Scientist: The target is the epoxyqueuosine reductase QueH.

Target sequence: MKRILLNVCCAPDATHSINVLHENGFYIVTFFYNPNIHPQEEYEARFNDMIKLAKKMQIENIADIPYDIEEWKKRCDLWAKEKEGGKRCIECFKLRLEKSAQKAKELGIDTFATTLTISPHKNADLINKLGKEIAETYGIKYYESNFKKKDGFKKSIELSKKYNLYRQNYCGCIYSKKNVL

Starting binder: QLYMTAIEVRSKKGKIYYFVFERREDESGNVTYKYTVFDDDGPKSFAKRSDAVAHLLRVLAAD

The two are predicted to dock like this:
């Protein structure tokens, strides 16, 4: 059985992605690394929901990197004023994909993927291009997929209800939160 | 400051459970801990590591 490391941003987006990868014959190891999430309460909610999902689906999940927003700020704060999807988000994607490739290599897993492509608000082609470039740097493979195809977002909503998961209303970073007073 | 990690624990039958460790430090330097076991009934949290471990061992034994 071929192993794959799946970078996961949140439990709802992970559900459909796990099912797709399982149907393609992979043994999935999920990796929760999301230094972008703020405030700490939102990080807790997403962390705990991913553990709940992993328990319910009986999947291996790795969440061994402590929450450290300062590492994220070093990459992303220069671009604080960028619109969503601009340079800030690109640097955020790079950081998370780089850590995912590093983790896969540490575990002897030769292939990684990401749930970042399931969001209708994210550029899947750009994310896949970054993933391929990072995989080349680390000497491993990137599984190129657009999980939002075949109604992936709708399926993630259905599975979220099935597993009673928290559905977030923003990407998690402080600069994308709306209606802050 | 929040430190939060998860450890996968498997029963003899290979069933997966999770043990989540949390450490919080507030601006005054006060540190609190929280330990959560994710079993079939969902998360159950404890202030003491020994209580969480005891619960996990009971869950593993009952599996």
């Amino acid at each position: 059985m071929k192993r794959i490391l799946l970078n996961v941003c949140c439990a709802p987006d992970a559900t459909h992605s796990i099912n797709v990868l399982h149907e393609n014959g992979f043994y999935i190891v999920t990796f929760f690394y999301n230094p972008n999430i703020h405030p700490q309460e939102e990080y807790e909610a997403r962390f705990n929901d991913m553990i709940k999902l992993a328990k319910k689906m009986q999947i291996e999940n790795i969440a061994d990197i402590p929450y450290d927003i300062e590492e994220w700020k070093k990459r992303c704060d220069l671009w604080a004023k960028e619109k969503e999807g601009g340079k800030r988000c690109i640097e955020c994607f790079k950081l998370r994909l780089e850590k995912s490739a590093q983790k896969a290599k540490e575990l002897g897993i030769d292939t990684f993927a990401t749930t970042l492509t399931i969001s209708p608000h994210k550029n899947a082609d750009l994310i896949n291009k970054l993933g391929k470039e990072i995989a080349e740097t680390y000497g491993i493979k990137y599984y190129e997929s657009n999980f939002k195809k075949k109604d992936g977002f709708k399926k993630s909503i259905e599975l979220s209800k099935k597993y009673n998961l928290y559905r977030q209303n923003y990407c998690g970073c402080i600069y994308s939160k709306k209606n802050v007073l | 400051q929040l430190y939060m990690t998860a450890i996968e624990v498997r029963s003899k039958k290979g069933k997966i459970y999770y043990f989540v460790f949390e450490r919080r430090e507030d601006e005054s330097g006060n540190v609190t801990y929280k330990y959560t076991v994710f079993d079939d009934d969902g998360p159950k949290s404890f202030a003491k590591r020994s209580d969480a471990v005891a619960h996990l061992l009971r869950v593993l034994a009952a599996d």

Every structure and binding outcome here is computed rather than measured.

What's T5V in the binder likely to do to binding?

Colleague: Likely enhance it. Threonine rests against the target's D64, while valine reaches P66 too. Trading a hydroxyl for a methyl plausibly suits that nonpolar proline ring. This mutant becomes the incumbent, the best design so far.

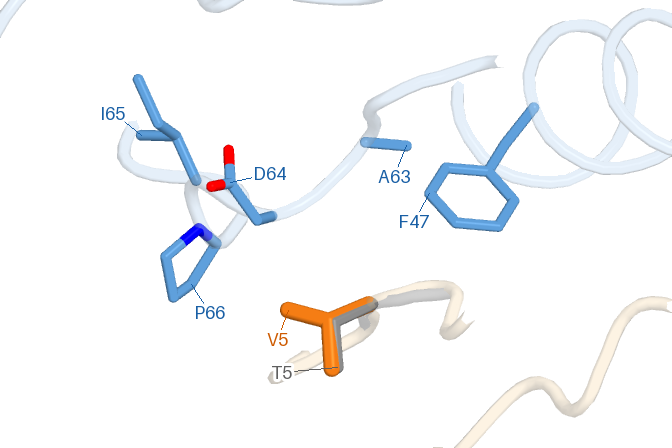
T5V near target D64 and P66, with the old side chain gray, the new one orange and target residues blue. Throughout, dashed lines are the polar contacts of just the one model drawn; the discussion ignores those that don't recur across predictions.

Scientist: Could you tell me whether K13T tends to improve or spoil binding?

Colleague: Neither, by the prediction. Neither residue makes lasting contact with the target from this loop. Binder F38 loses touch with target N48 at no apparent cost, and the incumbent stays.

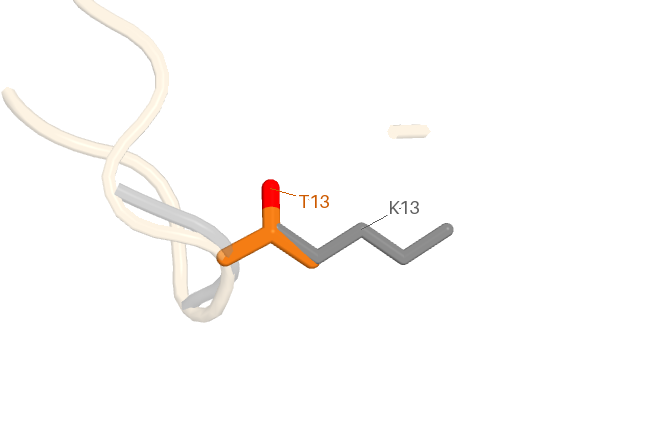
K13T, with no target residue close enough to draw.

Scientist: True or false: the mutant with Q1F, Y3L and D40L binds less tightly than the incumbent.

Colleague: True, it's predicted to bind far less tightly. In the incumbent, Q1 grazes target Q40, Y3 lies against target P66, and D40 forms a salt bridge with target K55. Leucine cannot supply that charge, but the mutant has no reliable placement, so no single swap can be blamed.

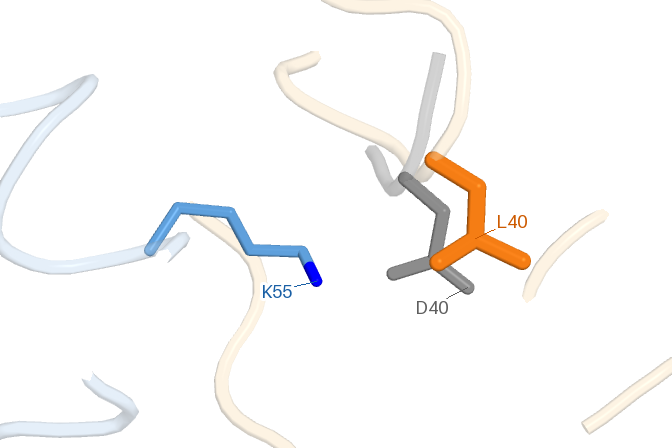
D40L near target K55, laid onto the incumbent's pose.

Scientist: Is V31I harmful or helpful?

Colleague: Neither, in the model. This third-strand position has no steady hold on the target with either side chain, so the extra carbon presumably has nothing there to grip. We keep valine.

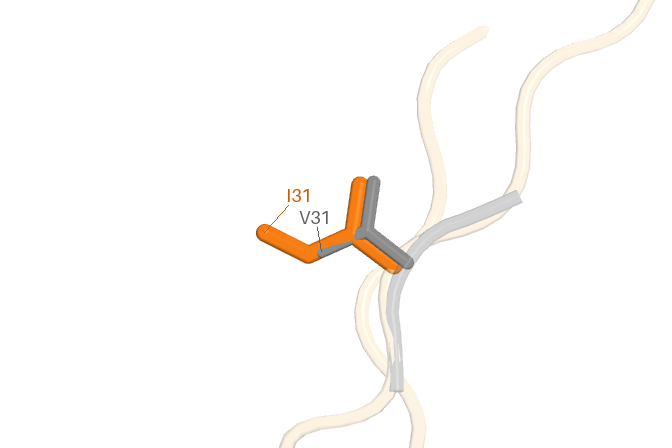
V31I, with no target residue within drawing range.

Scientist: Before I order M4I with D39E, do they hurt binding?

Colleague: No, they're predicted to help, and both carry forward. Methionine touches target E44 and F47; isoleucine keeps F47 and exchanges E44 for Y43, a reasonable aromatic neighbour for a nonpolar side chain. Either acid at 39 only skims target K55. Binder F38 gains K55, while binder L2 loses Y43 and E44. Which swap helps is unresolved.

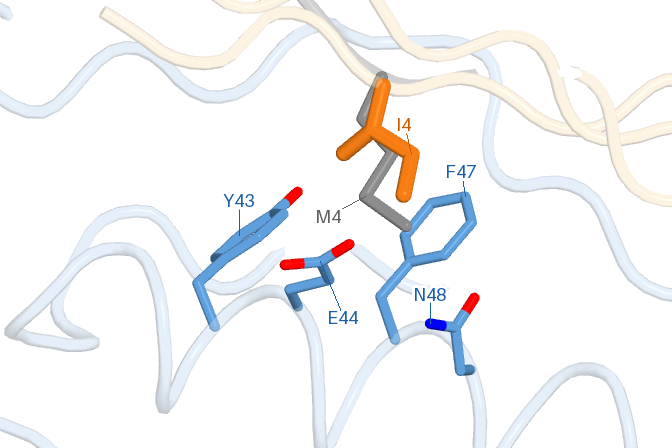
M4I beside target Y43, E44 and F47.

Scientist: What are I4M, V5N and E8L together likely to do?

Colleague: Likely strengthen binding, making this the new incumbent. The restored methionine spans target Y43, E44 and F47. Leucine at 8 keeps the contact with target E60 without glutamate's like charge, which may relieve repulsion. Binder E22 also settles against target E44. However, asparagine at 5 gives up valine's snug fit with target D64 and P66, and binder A6 loses its backbone hydrogen bond to target A63. The gain belongs to the set.

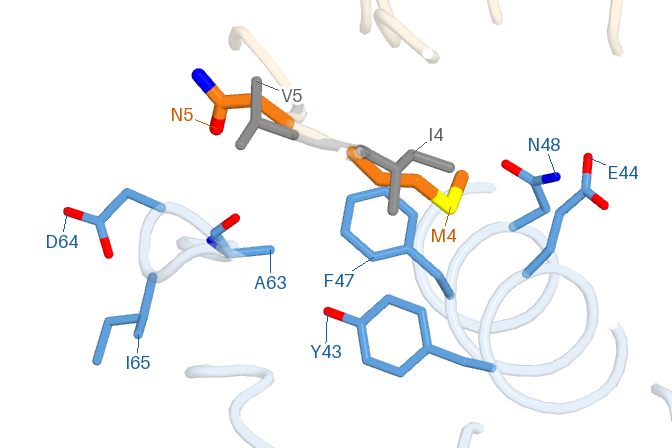
I4M and V5N near target Y43, E44, F47 and D64.

Scientist: Would L8R with D40E tend to improve binding or spoil it?

Colleague: Spoil it badly, the prediction says. Arginine adds a salt bridge to target E60, and glutamate at 40 preserves the one to target K55, so charge pairing doesn't explain the drop. Elsewhere, binder I16 loses target I59 and binder E22 loses target E44, perhaps reflecting a shifted fit.

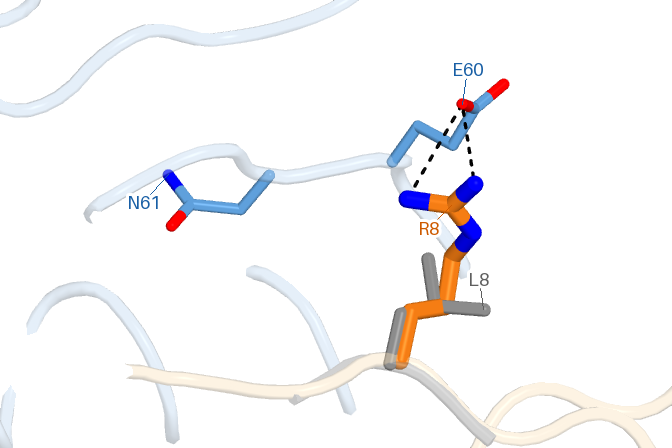
L8R beside target E60 and N61.

Scientist: True or false: combining Y3F, V20M and F38D loosens binding.

Colleague: True, and the predicted loss is large. Phenylalanine at 3 keeps target P66 and adds I65. But methionine at 20 loses valine's close fit with target F47 and I51. Aspartate at 38 pairs with target K55, abandoning the ring's spread over N48, I51 and K52. Uncovering nonpolar I51 may cost more than a salt bridge repays, though the swaps aren't separated.

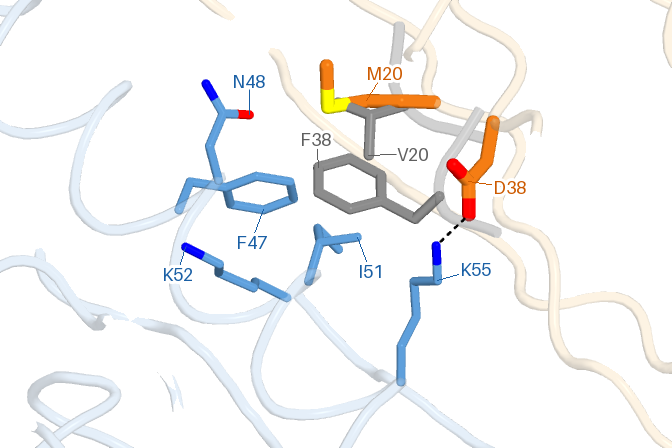
F38D and V20M near target F47, I51 and K55.

Scientist: Does L2A help or harm?

Colleague: It's predicted to do great harm. Leucine lies against target Q40 and Y67, whereas alanine reaches only Q40. Losing nonpolar contact with the tyrosine ring probably matters, and a new salt bridge from binder R10 to target E60 doesn't rescue it.

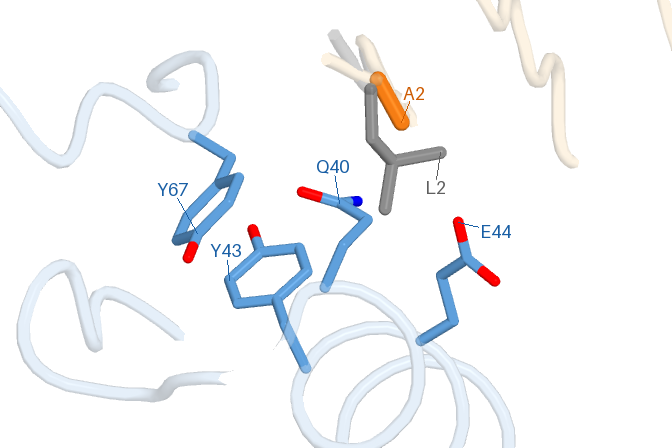
L2A near target Q40 and Y67.

Scientist: Before R10M, Y18H and R24I go on the order sheet together, do they hurt?

Colleague: Yes, predicted binding suffers severely, with no trustworthy bound arrangement. In the incumbent, R10 hydrogen-bonds to target Y27 and R24 pairs with target E44. Binder Y18 nestles among target I51, A54, K55 and N61, hydrogen-bonding to the backbone of I59 and N61. The nonpolar replacements cannot match the arginines, and histidine has less reach than tyrosine, but their shares are unknown.

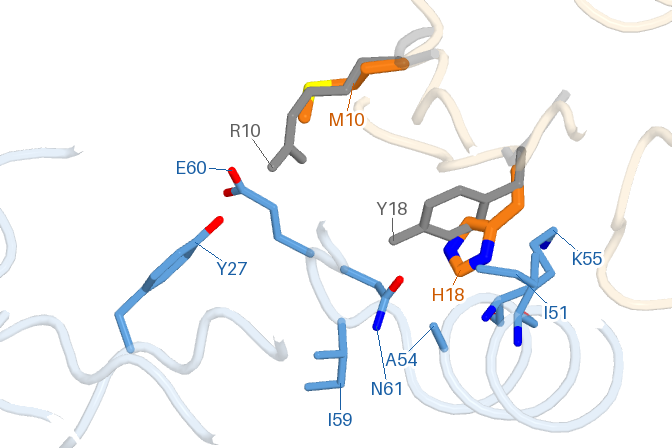
Y18H and R10M near target Y27, I51 and N61, laid onto the incumbent's pose.

Scientist: What would you expect from L2N?

Colleague: Much weaker predicted binding. Asparagine is close to leucine in size but polar; it loses target Y67 and merely brushes Q40. Binder R10 again pairs with target E60, to no avail. Taken with alanine, this suggests the position needs both reach and nonpolar character.

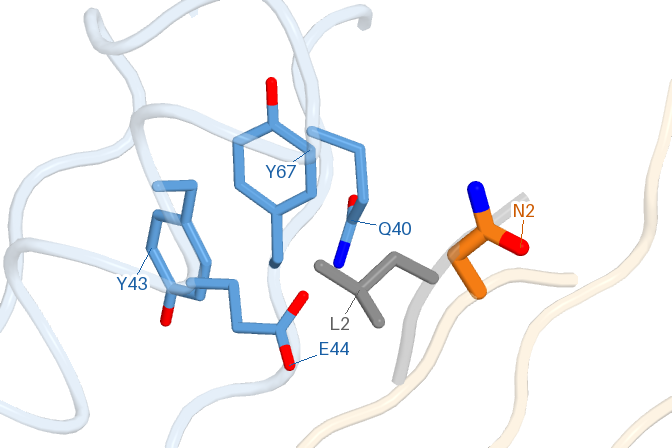
L2N near target Q40 and Y67.

Scientist: Do F38Q and E39W together improve binding or spoil it?

Colleague: They're expected to weaken it. Glutamine keeps target I51, K52 and K55 but loses N48, and tryptophan skims K55 just as glutamate does. Binder V20 also comes away from target F47. A polar amide may cover this helix less well than a ring, though tryptophan could contribute to the loss.

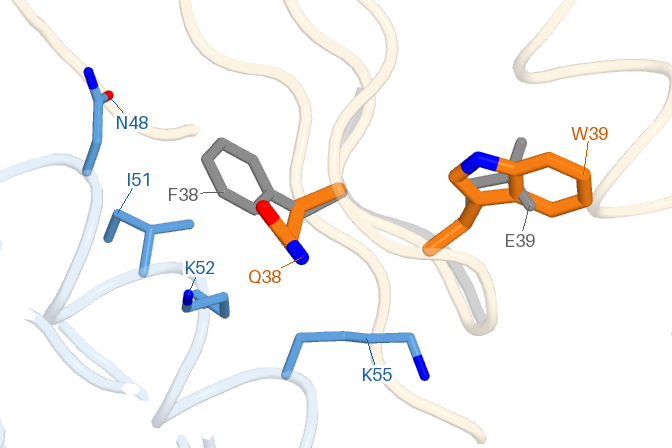
F38Q and E39W near target N48, I51, K52 and K55.

Scientist: True or false: Y18A binds less tightly than the incumbent.

Colleague: True, far less tightly in the prediction. Alanine hardly reaches target I51, and the tyrosine's other contacts disappear, including its hydrogen bonds to the target backbone. Binder A6 also loses target F47, and binder R10 loses target Y27. Tyrosine seems to anchor this region, with its ring against the helix and its hydroxyl on the adjoining loop.

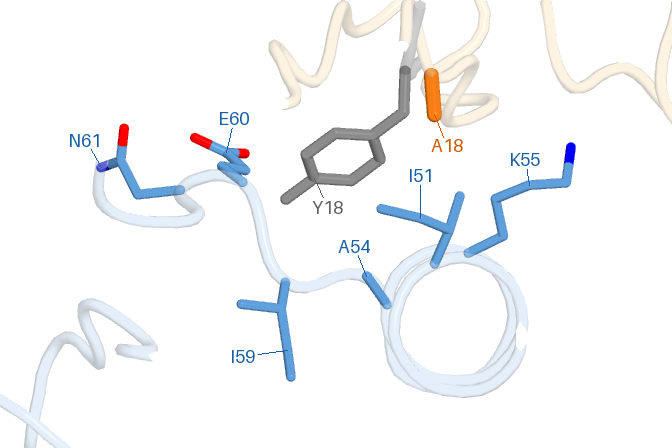
Y18A near target I51, A54, K55, I59 and N61.

Scientist: Is R24A harmful or helpful?

Colleague: Neither, as modelled, so arginine stays. Alanine gives up the salt bridge to target E44 and makes no lasting contact in its place. That pairing looks dispensable, perhaps because binder K34 also pairs with E44 in the incumbent.

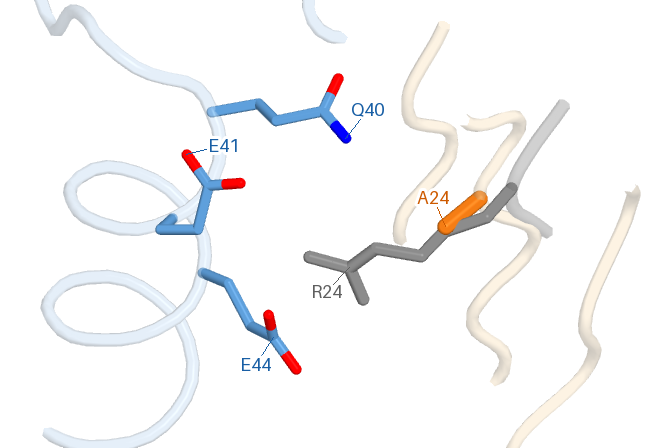
R24A near target Q40, E41 and E44.

Scientist: Before I order L2Q, V20P and E39I as one mutant, does binding suffer?

Colleague: Yes, heavily by the prediction, and no credible pose emerges. The swaps replace the leucine against target Q40 and Y67, the valine against target F47 and I51, and a glutamate at the fringe of target K55. Glutamine is polar, and proline lacks the backbone NH used in strand pairing, so either could be responsible; isoleucine isn't cleared either.

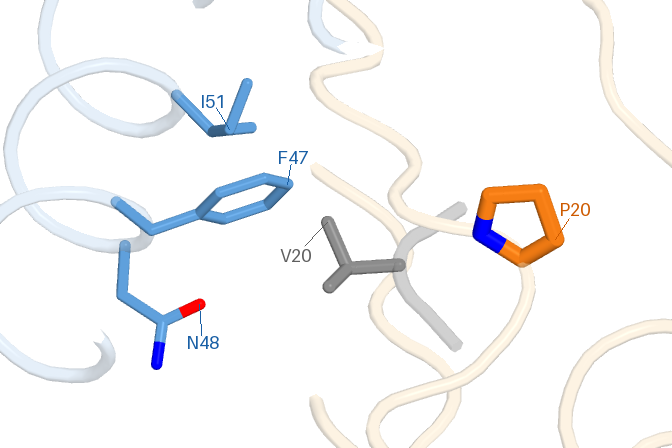
V20P near target F47, N48 and I51, laid onto the incumbent's pose.

Scientist: What's F38L likely to do?

Colleague: Likely diminish binding sharply. Leucine retains target I51 and K55 but loses N48 and K52, while binder V20 slips off target F47 and I51. Being nonpolar apparently isn't enough here. The broad ring may both cover the helix and help seat its neighbour.

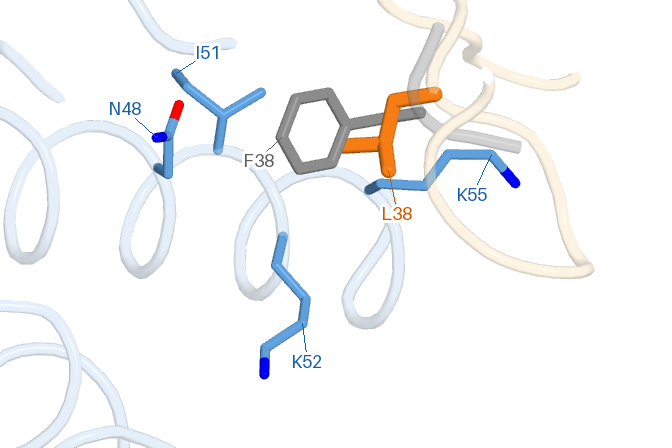
F38L near target N48, I51, K52 and K55.

Scientist: Which design comes out best overall?

Colleague: The incumbent from the I4M, V5N and E8L mutant, with a confidently modelled interface and far better predicted binding than the start. Its net swaps are T5N, E8L and D39E.

Final binder: QLYMNAILVRSKKGKIYYFVFERREDESGNVTYKYTVFEDDGPKSFAKRSDAVAHLLRVLAAD

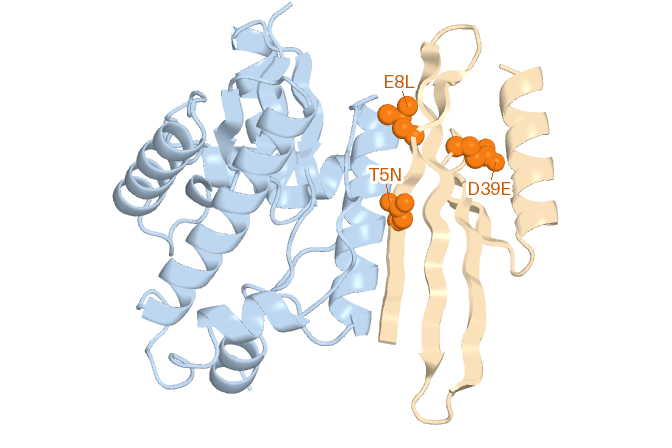
The final complex, with the target pale blue, the binder pale orange and side chains that differ from the start as orange spheres.

Scientist: So what does this target want from a binder?

Colleague: The predictions favor strands that cover the target helix around F47 and I51, along with nearby loops. Single swaps give the clearest support to three binder residues: leucine at 2 against target Y67, tyrosine at 18 for its ring and its hydrogen bonds to the target backbone, and phenylalanine at 38 across target N48, I51, K52 and K55.

Binder M4, A6 and V20 complete the nonpolar cover, and leucine at 8 appears to suit target E60, though none of these is tested alone. Binder positions 13, 24 and 31 tolerate the swaps tried.

The predictions argue against shrinking the three anchors or making leucine 2 or phenylalanine 38 polar, and they suggest caution with methionine or proline at 20. Avoid trading close packing for charge pairs: mutants that gain a salt bridge while losing packing fare much worse in the models.